# Exploring a minibinder for an EF-hand domain pair

A phenylalanine on one of the target's helices lies against two helices of the binder, amid a stretch of hydrophobic side chains. The target is an EF-hand domain pair from Hexamita inflata, and the binder is a 73-residue, three-helix miniprotein.

Target sequence: MDSDQIFELYCDQSGTMSLQQFLSCVDAQGYTVNQQFIEQMYQFPLNKNTFSNIMLNVKAKCDRTQFIDGIKFVFNQLKKNDQINSEDVQKIFGLKLLRKEYIYNELIDELLDEM

Starting binder: MKEFSPALLIAIKNVLRYAIREIAKKAKTEEDKELLKKLVKVYLEIKENGSAKSFTLEEIFKLFIEAIKVLKQ

Computed backbone of the complex, before any changes:
Amino acid sequence: MDSDQIFELYCDQSGTMSLQQFLSCVDAQGYTVNQQFIEQMYQFPLNKNTFSNIMLNVKAKCDRTQFIDGIKFVFNQLKKNDQINSEDVQKIFGLKLLRKEYIYNELIDELLDEM
Amino acid sequence: MKEFSPALLIAIKNVLRYAIREIAKKAKTEEDKELLKKLVKVYLEIKENGSAKSFTLEEIFKLFIEAIKVLKQ
Repeated sequence: MDSDQIFELYCDQSGTMSLQQFLSCVDAQGYTVNQQFIEQMYQFPLNKNTFSNIMLNVKAKCDRTQFIDGIKFVFNQLKKNDQINSEDVQKIFGLKLLRKEYIYNELIDELLDEM
Repeated sequence: MKEFSPALLIAIKNVLRYAIREIAKKAKTEEDKELLKKLVKVYLEIKENGSAKSFTLEEIFKLFIEAIKVLKQ
């Protein structure tokens, strides 16, 4: 179900996923796995169904707080570099435009608040 | 000269890992799937090269905004 799309991005042409592809895939999603344990418990290359079953039990280290903080960090870096212009602000924040001085931090907070 | 600082790279990776994971669960349209591919491409470049040579910081941030919109749907 929810693992199908990421499996298709990482699997090879035969529709299976090597150990290295699997490790790259789970790393990109912020999951932590014990490689030795995975190698012992499963035969590689993986088919989609086996991959999906493994993914039901993995733990994620990254969380929503790290996402929000990262968004704010990148935005502030762009601001510091003078890489944000009024056209980009309008595209990003459209119907939620507020007063200019108040805008950047509160617009980012409002954008992220309903996640 | 176009290097991102270590702190900036950490921030970008934190955003990418969460977005990739959550969009992989929620993607419904072809546009969502294309966004997922782009996010993975940025992540892999950072992992391989220590930088995202194919992307400016502005382009990465625009991808993040697209990701936020998918995550809010």

That phenylalanine is the target's Phe67. Each candidate makes substitutions in the best design so far and is compared with it, and they carry forward only where stated. All structures and outcomes are computed, and none has been confirmed by experiment.

## Glutamate 58 to leucine, isoleucine 68 to valine

Problem: What happens when helix 3 loses a charge and a methyl group?

Solution: Predicted affinity is about the same. Leu58 trades target Gln83 for the greasier Leu78 and Ile84, while the shorter Val68 loses target Ile71. Gain and loss may cancel.

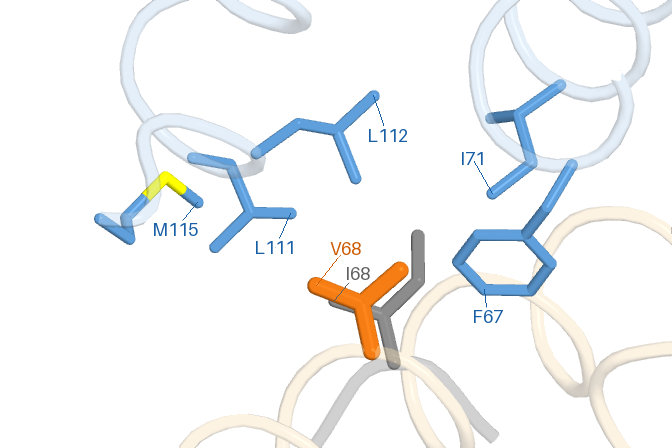
Isoleucine 68 to valine near target Phe67, Ile71 and Leu111, with the old side chain gray, the new orange and target residues blue. Here and below, any dashes link polar atoms that lie close in one sampled model; the text follows the consensus of the predictions, so the two can differ.

## Arginine 21 to leucine, phenylalanine 61 to tyrosine

Problem: How does shifting polarity from helix 1 to helix 3 play out?

Solution: This candidate is expected to be a far weaker binder, and its placement is uncertain. Leucine cannot make Arg21's hydrogen bonds to the target backbone at Gln29 and Cys62, and tyrosine adds a hydroxyl where Phe61 meets hydrophobic side chains. Either could be responsible.

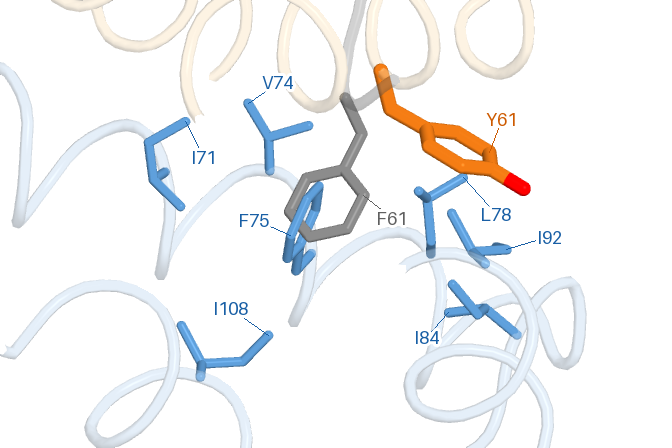
Phenylalanine 61 to tyrosine near target Phe75, Leu78 and Ile92.

## Arginine 17 to tyrosine, phenylalanine 64 to tryptophan

Problem: What do bulky rings do in helices 1 and 3?

Solution: Predicted affinity decreases sharply, and no reliable binding arrangement emerges. Arg17 normally lies against target Ala28 and Gly30, and Phe64 against Ile71 and Val74. The new rings may not fit.

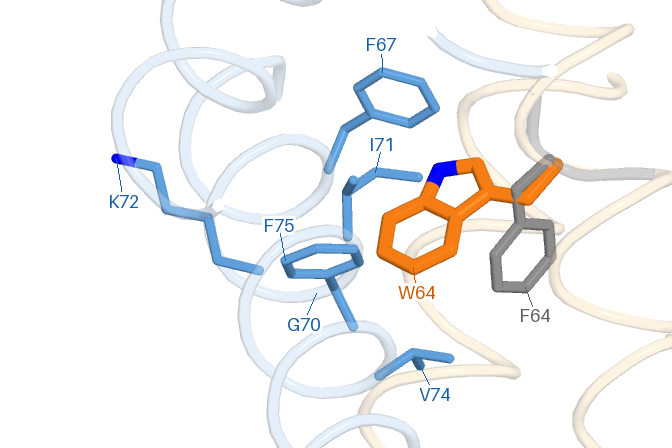
Phenylalanine 64 to tryptophan, overlaid on the earlier pose, near target Ile71 and Val74.

## Leucine 16 to alanine, lysine 37 to glutamate

Problem: Do a trim in helix 1 and a charge reversal in helix 2 matter?

Solution: The pair is predicted to impair binding. Leu16 grazes target Ala28 and Lys37 rests on Leu9, but neither replacement keeps a lasting contact, perhaps because both are shorter.

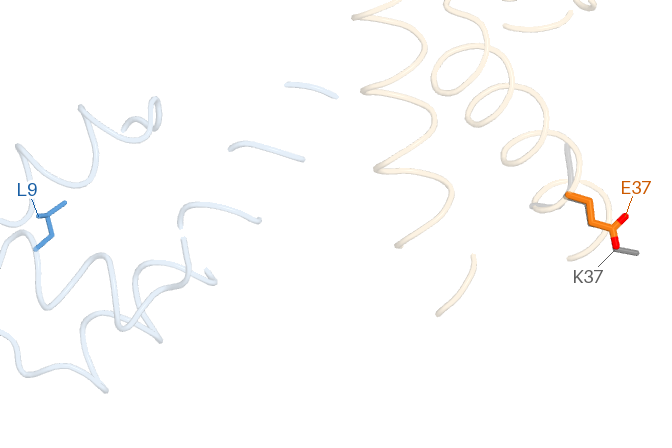
Lysine 37 to glutamate near target Leu9.

## Glutamate 58 to tryptophan, lysine 62 to asparagine

Problem: What comes of swapping two helix 3 charges for neutral groups?

Solution: Predicted binding hardly changes. Trp58 leaves target Gln83 for Leu78, Asp88 and Ile92, while position 62 has no stable contact before or after. Covering more surface does not necessarily pay.

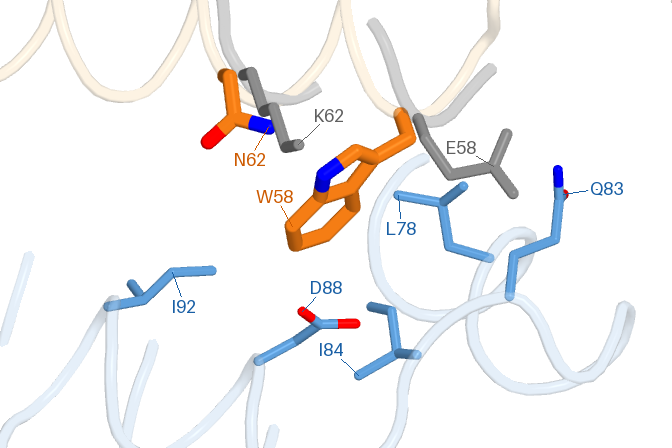
Glutamate 58 to tryptophan and lysine 62 to asparagine near target Leu78, Asp88 and Ile92.

## Tyrosine 43 to phenylalanine, leucine 57 to serine

Problem: What if helix 2 loses a hydroxyl and helix 3 gains one?

Solution: Predicted affinity increases greatly, and this becomes the best design so far. Phe43 stays against target Asp27 and Ala28 without the hydrogen bond to Asp27. Ser57 gives up Leu57's contacts with target Val74, Gln77 and Leu78 and meets Gln83, while binder Lys2 gains a hydrogen bond to the target's Asn81 backbone. The small serine may let the binder settle differently, though neither substitution is tested alone.

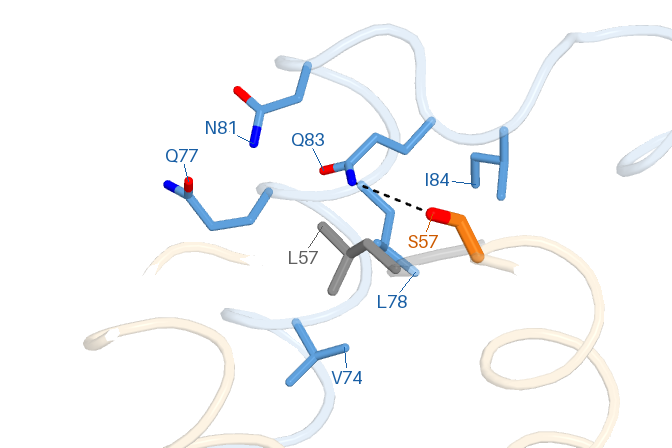
Leucine 57 to serine near target Val74, Leu78 and Gln83.

## Tyrosine 18 to phenylalanine, arginine 21 to histidine

Problem: How does helix 1 respond to two related side chains?

Solution: The result is expected to be a much weaker binder. Phe18 keeps the tyrosine's partners, including target Phe67. His21 loses target Ala60 and shifts its backbone hydrogen bond from Cys62 to Gln29. Arginine's reach may be missed, though the lost hydroxyl could also count.

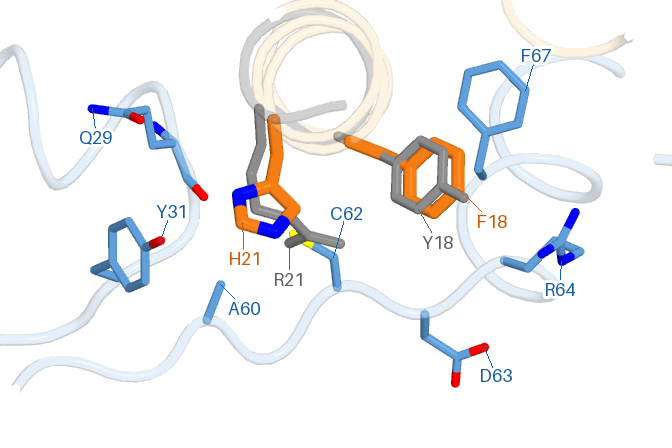
Arginine 21 to histidine and tyrosine 18 to phenylalanine near target Gln29, Cys62 and Phe67.

## Alanine 24 to serine, glutamate 58 to leucine

Problem: What follows from adding a hydroxyl to helix 1 and removing an acid from helix 3?

Solution: These substitutions are predicted to improve binding, and both carry forward. Ser24, like alanine, only brushes the target around Asp2 and Gln5. Glu58 sits close to target Asp88 in this background, so leucine plausibly relieves repulsion while keeping the contact. Its earlier neutral showing came with a different background and partner substitution.

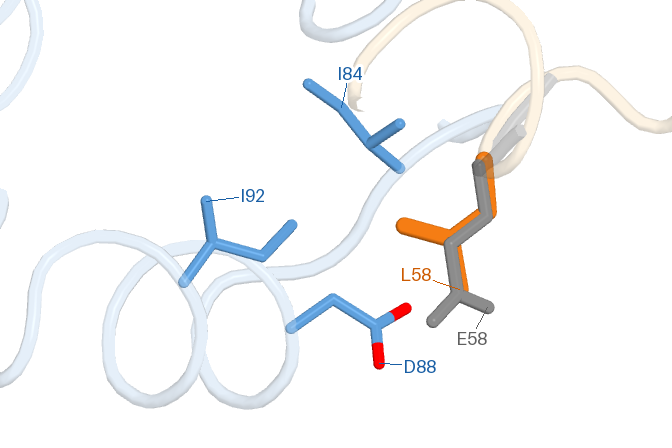
Glutamate 58 to leucine near target Asp88.

## Phenylalanine 64 to asparagine, lysine 72 to alanine

Problem: How do two smaller side chains fare in helix 3?

Solution: Predicted affinity decreases steeply. Asn64 loses target Val74 and puts a polar amide against Ile71 and Phe75. Ala72 touches target Glu114 but lacks lysine's hydrogen bonds to the Leu111 and Asp113 backbone.

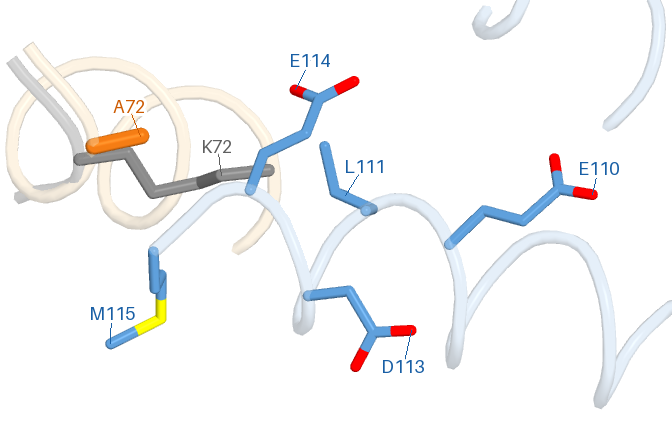
Lysine 72 to alanine near target Leu111, Asp113 and Glu114.

## Leucine 44 to lysine, lysine 72 to alanine

Problem: What if the lysine moves from helix 3 to helix 2?

Solution: Predicted binding holds level. Leu44 hardly meets the target, whereas Lys44 lies on Tyr10 and hydrogen-bonds to Leu9's backbone. Ala72 has no persistent contact. Unless Lys44 compensates, Lys72 is dispensable, which would implicate Asn64 in the previous candidate.

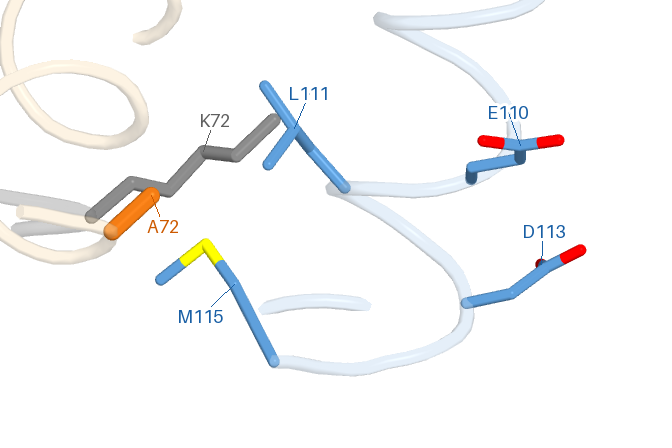
Lysine 72 to alanine near target Leu111 and Met115.

## Serine 24 to alanine, isoleucine 68 to tyrosine

Problem: What happens when position 24 reverts and helix 3 gains a ring?

Solution: This candidate is expected to be a weaker binder. Position 24 remains peripheral. Tyr68 hydrogen-bonds to the target's Leu112 backbone but loses Ile71, Phe75 and Leu111, and binder Phe61 also sheds contacts. The ring may disturb the seating of helix 3.

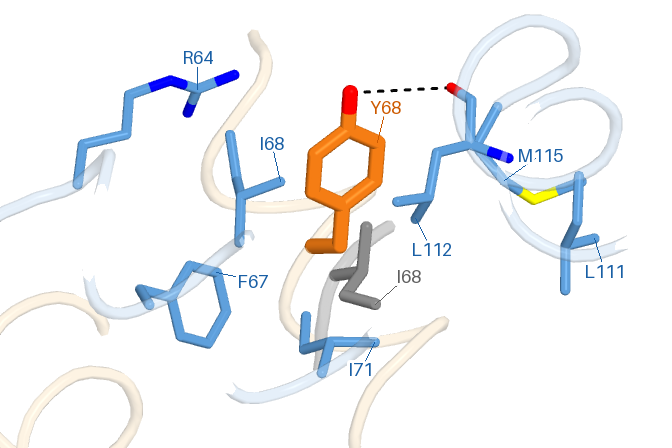
Isoleucine 68 to tyrosine near target Phe67, Ile71 and Leu112.

## Phenylalanine 61 to tyrosine, lysine 72 to methionine

Problem: How does helix 3 take an extra hydroxyl and one less charge?

Solution: The pair is predicted to impair binding severely. Tyr61 loses target Leu78 and Tyr104, while Met72 keeps Met115 but forfeits the backbone hydrogen bonds. Both Tyr61 candidates fare badly, suggesting that this hydrophobic pocket disfavors a hydroxyl.

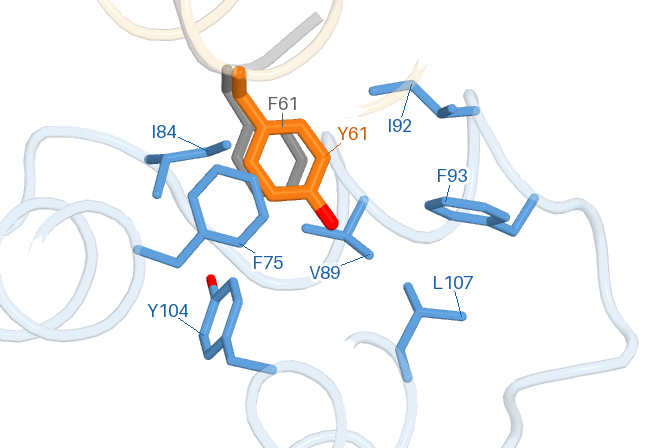
Phenylalanine 61 to tyrosine near target Phe75, Ile92 and Tyr104.

## Phenylalanine 4 to tyrosine, lysine 25 to glycine

Problem: What do a hydroxyl in the N-terminal loop and a glycine in helix 1 do?

Solution: Predicted affinity decreases substantially. Tyr4 loses the phenylalanine's hold on target Leu78 and Gln83. Gly25 scarcely reaches Asp2, lysine's target partner, and may also loosen the helix.

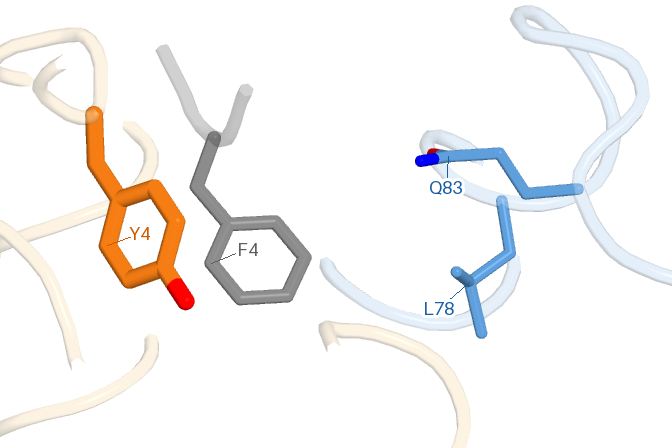
Phenylalanine 4 to tyrosine near target Leu78 and Gln83.

## Leucine 8 to isoleucine, lysine 72 to aspartate

Problem: What is the effect of rebranching in helix 1 and reversing a charge in helix 3?

Solution: A weaker binder is expected. Ile8 exchanges target Val74 for Leu78. Asp72 forms a salt bridge with target Arg64 in place of lysine's backbone hydrogen bonds, which apparently does not offset the losses.

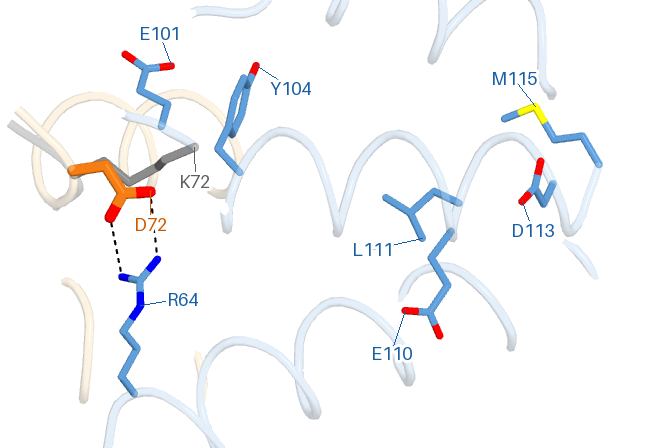
Lysine 72 to aspartate near target Arg64, Leu111 and Asp113.

## Phenylalanine 4 to tyrosine, lysine 47 to tyrosine

Problem: How do tyrosines suit the N-terminal loop and helix 2?

Solution: Together they are predicted to impair binding heavily. Tyr4 again loses target Leu78. Tyr47 rests against target Ser24 and Asp27 but cannot reproduce lysine's salt bridge to Asp27. Both losses may contribute.

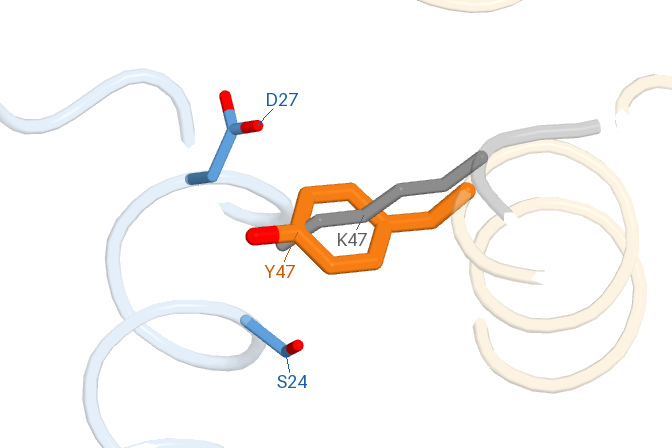
Lysine 47 to tyrosine near target Ser24 and Asp27.

## Glutamate 3 to isoleucine, leucine 8 to threonine

Problem: What if the loop becomes greasier and helix 1 more polar?

Solution: Predicted affinity decreases. Position 3 loses only a glancing contact with target Gln83. The likelier cause is Thr8, which merely skims target Val74 and Gln77, where leucine sits firmly.

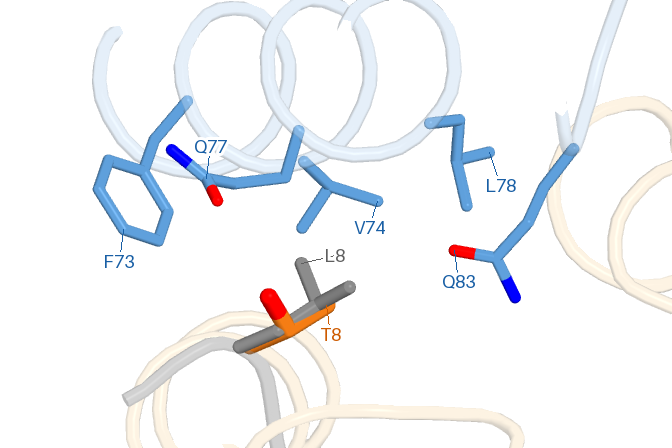
Leucine 8 to threonine near target Val74 and Gln77.

## Leucine 8 to tyrosine, tyrosine 18 to aspartate

Problem: What happens when helix 1 gains one ring and loses another?

Solution: This is expected to be a far weaker binder. Tyr8 adds target Phe73 to leucine's contacts. Asp18 keeps only target Phe67, losing Cys62, Asp63 and Arg64, and its charge probably suits that aromatic neighbor poorly.

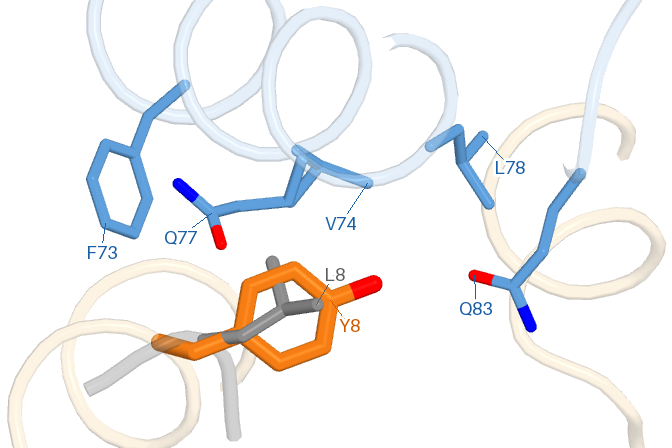
Leucine 8 to tyrosine near target Phe73, Val74 and Gln77.

## Arginine 21 to isoleucine, serine 57 to glutamine

Problem: How do a hydrophobe in helix 1 and a longer polar group in helix 3 fare?

Solution: Predicted affinity decreases markedly. The binder shifts, Ile21 has no lasting target contact, and Gln57 moves from target Gln83 to Leu78. Every Arg21 replacement accompanies a large predicted loss, although each comes with another substitution.

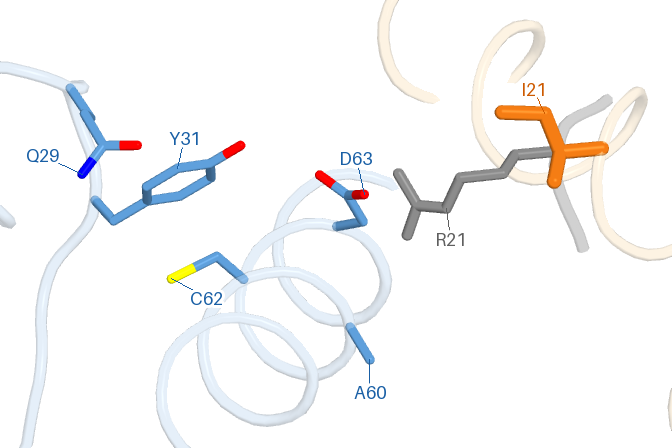
Arginine 21 to isoleucine near target Gln29, Tyr31 and Cys62.

## What this target wants

The best design overall combines alanine 24 to serine, tyrosine 43 to phenylalanine, leucine 57 to serine and glutamate 58 to leucine. It is expected to be a much stronger binder than the starting design, and its interface is modelled with confidence.

Final binder: MKEFSPALLIAIKNVLRYAIREISKKAKTEEDKELLKKLVKVFLEIKENGSAKSFTSLEIFKLFIEAIKVLKQ

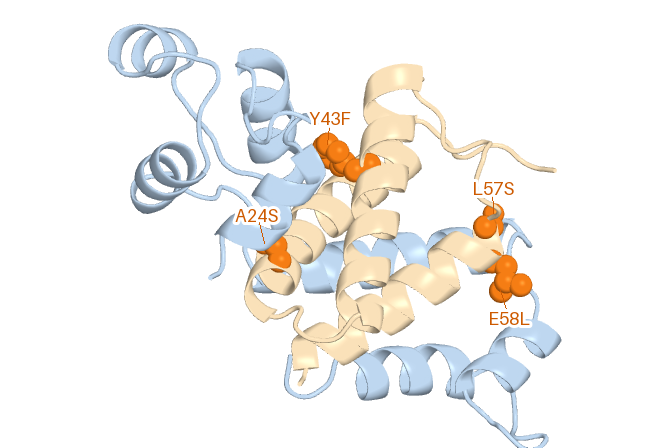
The final complex, with the target pale blue, the binder pale orange and side chains that differ from the start as orange spheres.

Because substitutions come in pairs, preferences at single positions are inferences. The predictions favor a hydrophobic face on binder helix 3: Phe61 among target Phe75, Ile92 and Phe93, Phe64 against Ile71 and Val74, and Ile68 beside Phe67. Binder Phe4 and Leu8 extend that coverage, and position 18 appears to need a ring, with tyrosine the supported choice.

On the polar side, they favor binder Arg21 reaching the target's Cys62 backbone, and Lys47 pairing with target Asp27, which also touches binder Phe43. A small serine suits binder position 57, and an uncharged residue suits 58, next to target Asp88. Binder Lys72 looks more negotiable.

The predictions argue against tyrosine at binder positions 4, 61 and 68, tryptophan or asparagine at 64, and shorter replacements for Arg21.